Biochemist: The target is a bacterial ester cyclase, with this sequence: MSAETNKQLVQLWILEGWNKNKNKEVIEQVFAQNWIDGNPSFTDQPQGIEGALYFVNVYRNIFPDIQFELTHIISDEKFVTFRFVAEATHQGEFMGINPTGKRVKFSGIVIHRVENNRFVETWNEIDLLGIKNQLEKN

The binder is a nanobody, and the starting design is: EVQLVESGGGVVQPGGSLRLSCVASRITLRDRIMAWYRQTPGNQRDWLATILINGDGLYADSVKGRFTVSRDNAKNTVYLQMNSLRPEDTALYYCRDFYDDYWGQGTLVTVSS

Folding the sequences together gives this model.
């Protein structure tokens, strides 16, 4: 695997999948069928690639218009890490907070392990407290 | 206006080979991720292969080992080499530019005896 290829997988996933609301079309191109959530986000999350789709559906339901900016992409031959800033409208239940219609801006860092040009394992660190604080202000 | 034009489709016997071409105008493909899809009547378009900027290919399981995607930046063209063709490969084949979501009009491949 090359670092350049690993960065392009991230760009395809974010720019085509997330930003164009085409995650379902892109997920098989960039995720392995036996994908592992390295730090599982949800107790109900399925195993494998279905777990990645579940993650997408949770956030898409909360933030249907979410848009990502990739601020940093760093990779070696085995791992690609990216930092994002996201903007969205709060339109679904988040951490017990009913839809507010508020605009939120938040960041996160994601690490993907890559094998055979697919994400095989992922660790997510998302600023959930930052989202909650924005929704609870005023 | 941007155009993607597929060519190289036709009628071929099972086990045969075809090479499809996708030529772009008014965009430069060198810095673009491009993909190939196919569609049978009454069905959604199926993803087949994606060619990354560095020339690496991503493939659907259904075509891995039989199909190869490539690019020729000097000709502003991407290719789909299809080997060991089967009757189920009969479809209308499209190329796609991911970033601006441009599609070609398609080229028909028929695999029959």
């Amino acid at each position: 695997m090359s670092a350049e290829t690993n960065k392009q997988l991230v760009q395809l996933w974010i720019l085509e999948g997330w930003n164009k609301n085409k995650n379902k079309e892109v997920i098989e191109q960039v995720f392995a069928q036996n994908w592992i959530d390295g730090n599982p986000s949800f107790t109900d999350q399925p195993q494998g690639i279905e777990g990645a789709l579940y993650f997408v559906n949770v956030y898409r339901n909360i933030f249907p218009d979410i848009q990502f900016e990739l601020t940093h992409i760093i990779s070696d031959e085995k791992f690609v890490t990216f930092r994002f800033v996201a903007e969205a409208t709060h339109q679904g239940e988040f951490m017990g907070i009913n839809p507010t219609g508020k605009r939120v801006k938040f960041s996160g860092i994601v690490i993907h392990r890559v094998e055979n040009n697919r994400f095989v394992e992922t660790w997510n660190e998302i600023d959930l407290l930052g989202i909650k604080n924005q929704l609870e202000k005023n | 206006e941007v155009q993607l034009v597929e060519s190289g489709g036709g009628v071929v016997q099972p086990g045969g080979s075809l090479r499809l071409s996708c030529v772009a105008s008014r965009i430069t493909l060198r810095d673009r991720i491009m993909a190939w899809y196919r569609q049978t009547p009454g069905n959604q378009r199926d993803w087949l292969a994606t060619i990354l900027i560095n020339g690496d290919g991503l493939y659907a399981d259904s075509v891995k080992g039989r199909f190869t995607v490539s690019r020729d930046n000097a000709k502003n063209t991407v290719y789909l080499q299809m080997n060991s063709l089967r009757p189920e490969d009969t479809a209308l084949y499209y190329c796609r530019d991911f970033y601006d979501d441009y599609w070609g009009q398609g080229t028909l491949v028929t695999v029959s005896s």

Where do the two meet?

Structural biologist: Every structure and outcome here is a computational prediction, and none comes from an assay. Numbering runs sequentially along each chain, without an antibody scheme. The site is mostly helical. The nanobody's CDR2 lies against target T5, Q8 and L9 and reaches N117 and R118. Its CDR3 meets target L12 and a charged patch of E16, K20, K22 and E25, while framework W47 sits against target Q29. This design is our initial reference.

Biochemist: What does Y99F do in the nanobody's CDR3?

Structural biologist: Predicted affinity decreases. Y99 makes a backbone hydrogen bond to target K20. Phenylalanine loses that bond and settles against target Q11, L12 and L15, while binder I33 gains contact with L12. Without its hydroxyl, the ring may favor a greasier spot at the expense of the loop's anchor. We keep the starting design.

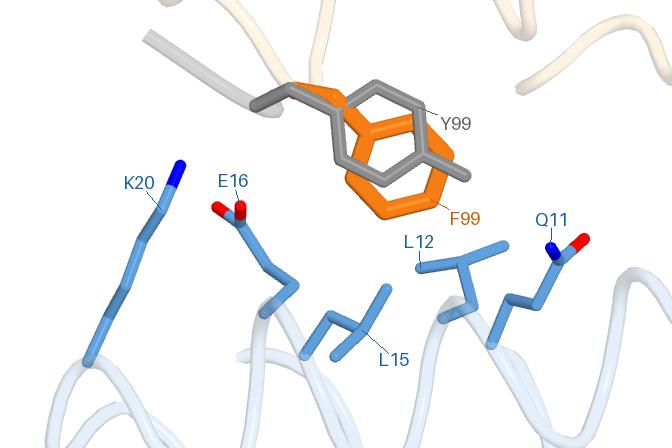
Y99F near target Q11, L12, L15, E16 and K20, with the old side chain gray, the new one orange and target residues blue. Throughout, dashed lines are the polar contacts of just the one model drawn; only those that persist from model to model count as bonds in the text.

Biochemist: And T50Q, in CDR2?

Structural biologist: Predicted affinity falls sharply. T50 hydrogen-bonds to target Q29, but with glutamine the complex has no reliable modelled arrangement, so I can't describe new contacts. The longer side chain may not fit where threonine does.

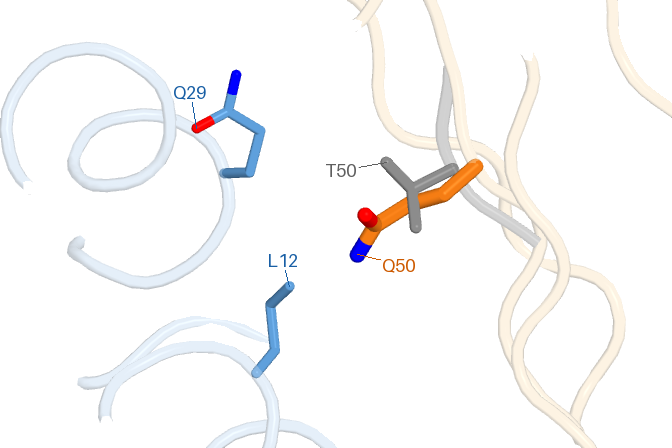
T50Q with target L12 and Q29.

Biochemist: How does N54V fare, in the same loop?

Structural biologist: It is a better predicted binder and becomes the reference. Asparagine hydrogen-bonds to target T5. Valine gives that up, rests against T5 and Q8, and makes a backbone hydrogen bond to Q8. Polar residues have carbon surfaces too, and a compact hydrophobic group probably covers these well while letting the backbone approach.

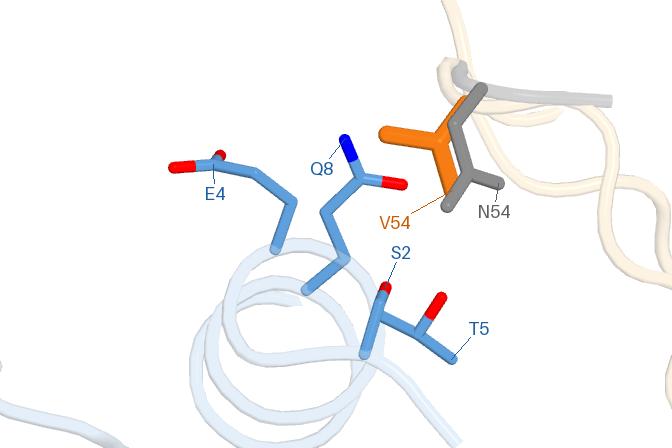
N54V beside target S2, E4, T5 and Q8.

Biochemist: R96E reverses a charge in CDR3. What happens?

Structural biologist: The mutation is expected to hurt. R96 forms a salt bridge with target E25, though it also lies near the positive K22. Glutamate loses the bridge and only grazes K22. Binder F98 gains a backbone hydrogen bond to K22 and contact with target V26, but apparently the bridge is worth more. Arginine stays.

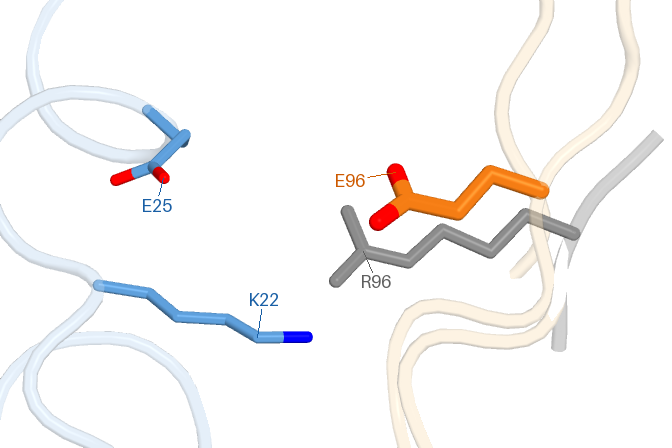
R96E with target K22 and E25.

Biochemist: What about D100Y, further along CDR3?

Structural biologist: That gives a poorer predicted binder, so we retain aspartate. Either residue just brushes target K20, and the contacts don't explain the difference. Losing a negative charge near that lysine is one possibility.

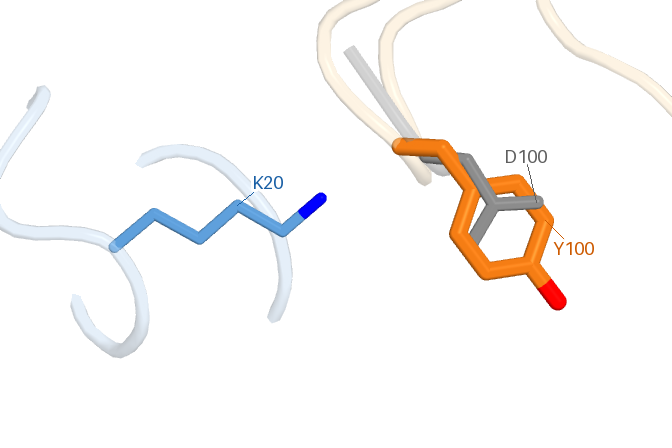
D100Y near target K20.

Biochemist: Back in CDR2, what comes of I53G?

Structural biologist: Predicted affinity falls. The backbone hydrogen bond to target Q8 survives, and binder K64 now lies close to target R118, a pairing of like charges. That could contribute, as could glycine's flexibility, which makes a loop costlier to hold in one shape. The reference keeps isoleucine.

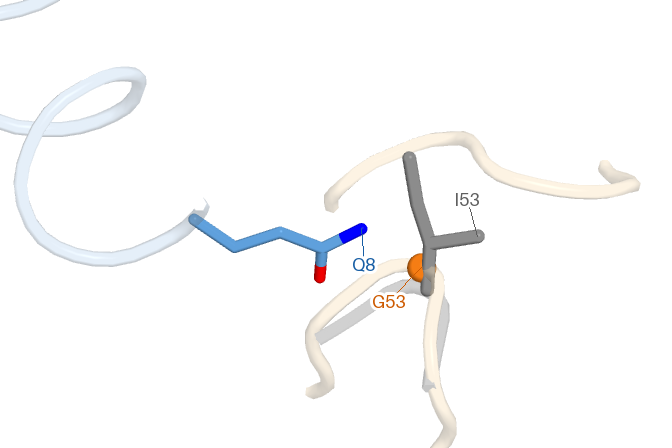
I53G next to target Q8.

Biochemist: What is the result of Y99K, in CDR3?

Structural biologist: Predicted affinity increases, and the reference now carries N54V+Y99K. Lysine makes the same backbone hydrogen bond to target K20 as tyrosine, the one phenylalanine loses. Since that contact is unchanged, it doesn't account for the gain. A positive charge in the neighborhood of target E16 might help, though no salt bridge appears.

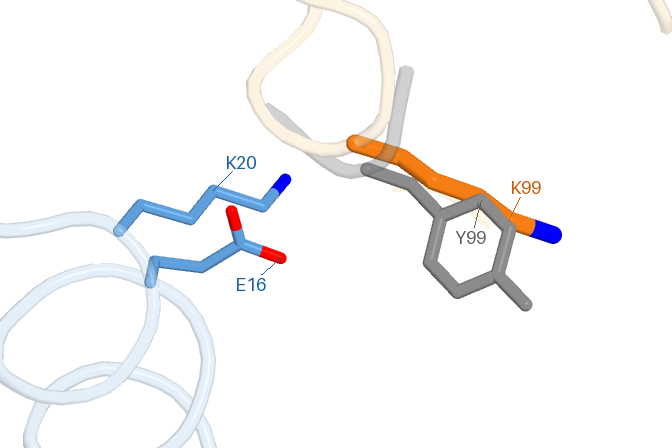
Y99K with target E16 and K20.

Biochemist: And F98K, one position earlier?

Structural biologist: This is a much poorer predicted binder. F98 lies against target L12 and E16, with a backbone hydrogen bond to K20. Lysine preserves all that and adds a salt bridge to target E25 and a hydrogen bond to Q29, so the contacts alone would mislead us. I suspect that stripping water from a charge beside the hydrophobic L12 costs more than the new bonds repay. F98 remains.

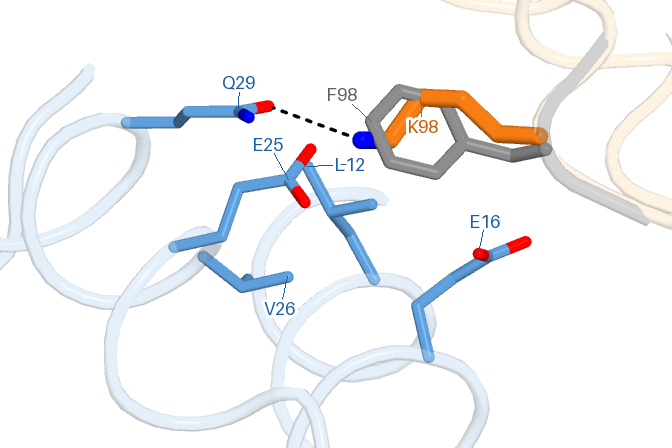
F98K among target L12, E16, E25, V26 and Q29.

Biochemist: How does V54P compare with the reference in CDR2?

Structural biologist: Predicted affinity decreases, so valine stays. V54 touches target T5 and Q8 and bonds to Q8 through its backbone, whereas proline holds no lasting contact. The hydrogen bonds from binder D56 to target T5 and from binder K99 to target K20 also vanish. Binder I33 and L52 pick up target Q8 and T5, respectively, and R96 gains a salt bridge to target E16, without making up the loss. Proline has no backbone NH and restricts the chain, so it plausibly shifts how the nanobody sits.

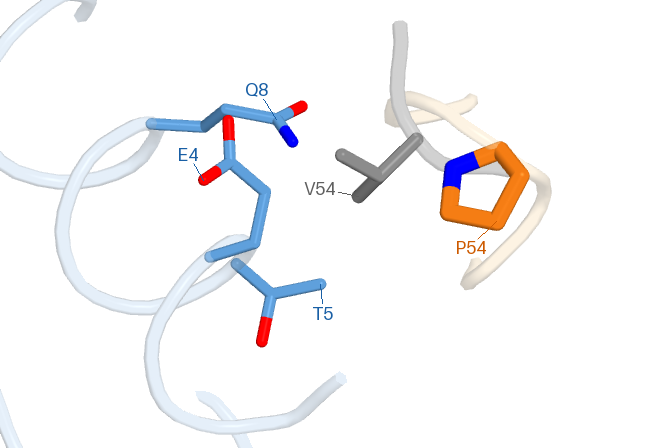
V54P beside target E4, T5 and Q8.

Biochemist: What does T50S do in that loop?

Structural biologist: It is expected to hurt. Serine keeps the hydrogen bond to target Q29, but binder F98 loses contact with target L12. Threonine's methyl group may support the surrounding packing. Taken with the glutamine result, this suggests a close fit for threonine, which we keep.

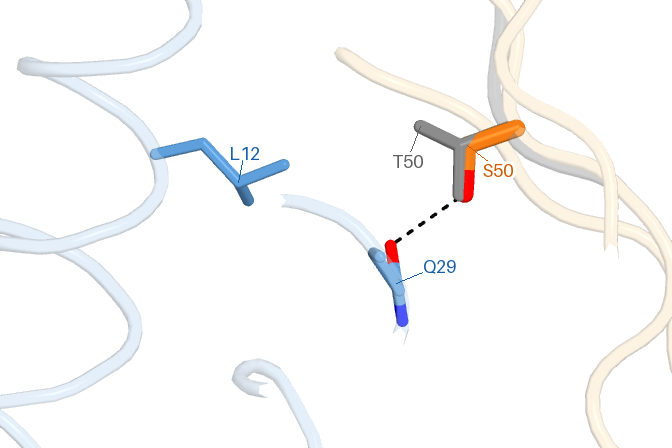
T50S with target L12 and Q29.

Biochemist: What about I33F, in CDR1?

Structural biologist: Predicted affinity rises, making I33F+N54V+Y99K the reference. Isoleucine touches only target L12, while the phenyl ring spreads across Q8, Q11, L12 and E16. Binder W47 also gains a hydrogen bond to target Q29, although V54 loses touch with target T5. The broad ring probably fills spare room along the helix, covering the leucine and the carbon stems of its polar neighbors.

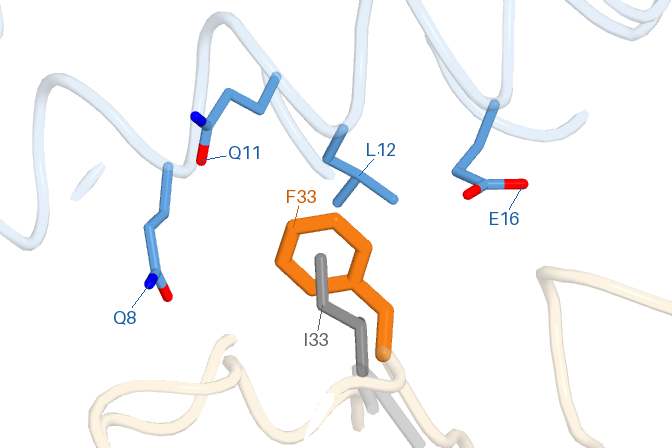
I33F against target Q8, Q11, L12 and E16.

Biochemist: And L58F, in CDR2?

Structural biologist: Predicted affinity decreases substantially. Leucine nestles against target L9 and N117. Phenylalanine keeps both and reaches target Q29, and binder L52 gains contact with target T5. The added contacts don't explain so large a drop, but a rigid ring might crowd a space that leucine already fills. L58 stays.

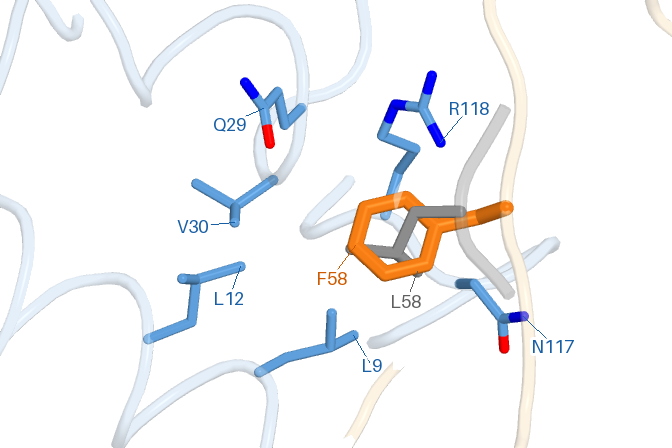
L58F among target L9, L12, Q29, V30, N117 and R118.

Biochemist: How does L52F turn out, also in CDR2?

Structural biologist: The design is a poorer predicted binder, and the reference stands. Leucine contacts target Q8. The ring extends to T5 and L9 as well, and binder L58 gains target Q29. However, binder F33 loses target E16, V54 loses its packing against target Q8, and framework Y37 loses a hydrogen bond to target Q29. The extra bulk seems to displace its neighbors.

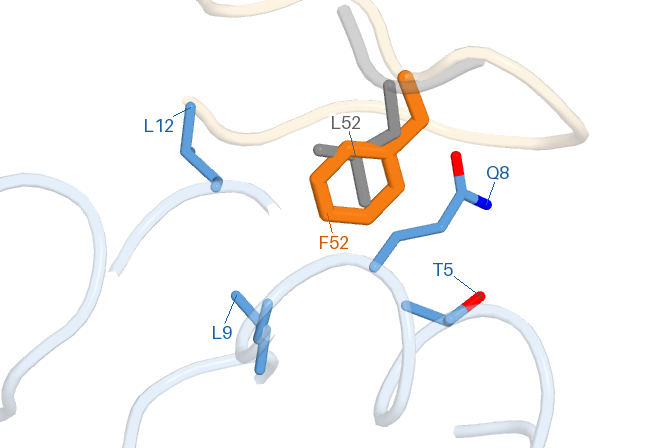
L52F with target T5, Q8, L9 and L12.

Biochemist: What follows from Y59E, at the end of CDR2?

Structural biologist: Predicted affinity is about the same. Both residues hydrogen-bond to target R118 through the backbone, which may be why the side chain matters little. Binder F33's contact with target E16 and Y37's bond to target Q29 drop out at no evident net cost. With nothing gained, we keep tyrosine.

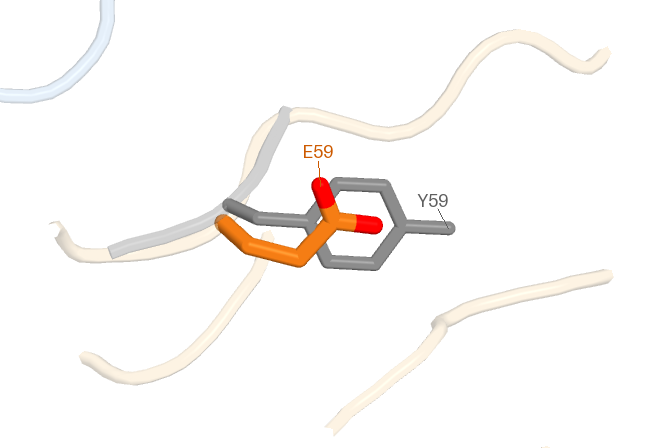
Y59E, with no target residue close enough to be drawn.

Biochemist: And F98M, in CDR3?

Structural biologist: It is a comparable predicted binder, so the reference is unchanged. Methionine trades phenylalanine's packing against target L12 and E16, and the backbone bond to K20, for glancing contact with those residues, V26 and Q29. Binder W47 also loses its hydrogen bond to Q29. The tolerance isn't obvious from the contacts, but set against lysine, it suggests that being nonpolar matters more here than being aromatic.

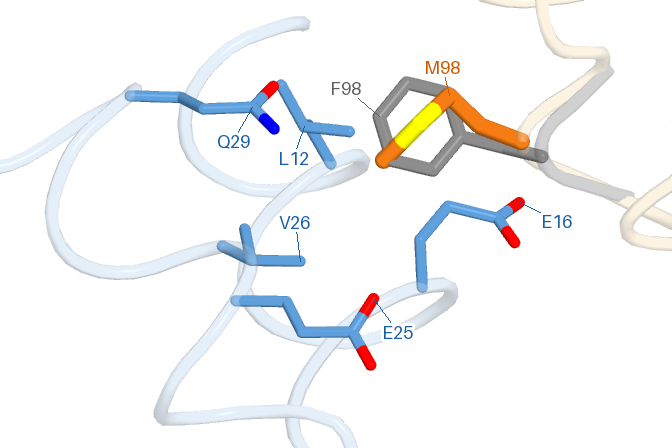
F98M among target L12, E16, E25, V26 and Q29.

Biochemist: What does D56S do in CDR2?

Structural biologist: It is expected neither to help nor to hurt. Serine, like aspartate, touches target T5 and hydrogen-bonds to it, so a small polar group appears sufficient without the charge. The reference retains D56.

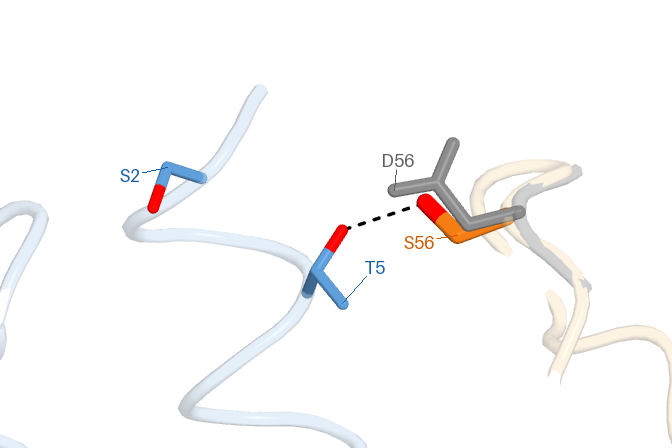
D56S near target S2 and T5.

Biochemist: Which design is best overall?

Structural biologist: I33F+N54V+Y99K is a far better predicted binder than the start, and its interface is modelled with confidence. Its sequence is: EVQLVESGGGVVQPGGSLRLSCVASRITLRDRFMAWYRQTPGNQRDWLATILIVGDGLYADSVKGRFTVSRDNAKNTVYLQMNSLRPEDTALYYCRDFKDDYWGQGTLVTVSS

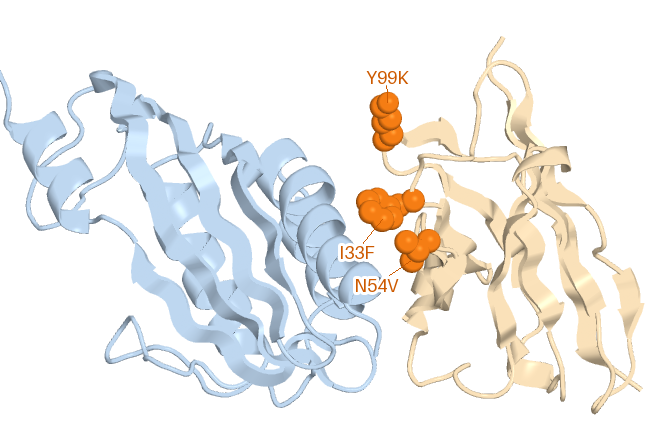
The whole final complex, with the target pale blue, the binder pale orange and the side chains that differ from the start as orange spheres.

Biochemist: So what does this target want from a binder?

Structural biologist: The predictions favor well-fitted nonpolar cover along the target helix running from E4 to E16. On the binder, that means an aromatic ring at 33, a compact valine at 54, leucines at 52 and 58, and phenylalanine or methionine at 98.

Polar contacts hold the rest. Binder T50, Y37 and W47 hydrogen-bond to target Q29, while R96 and D101 form salt bridges with target E25 and K22, respectively. The backbones of binder 53 and 54 engage target Q8, that of 59 engages R118, and those of 98 and 99 engage K20. Lysine is the preferred residue among those tried at 99, and aspartate beats tyrosine at 100. Binder 56 accepts aspartate or serine, and 59 accepts tyrosine or glutamate.

The largest predicted penalties come from glutamine at binder 50, phenylalanine at 58 and lysine at 98. The predictions also disfavor serine at 50, phenylalanine at 52 or 99, glycine at 53, proline at 54 and charge reversal at 96. They favor a larger side chain where there seems to be room for it, and extra contacts alone are a poor guide to where that is.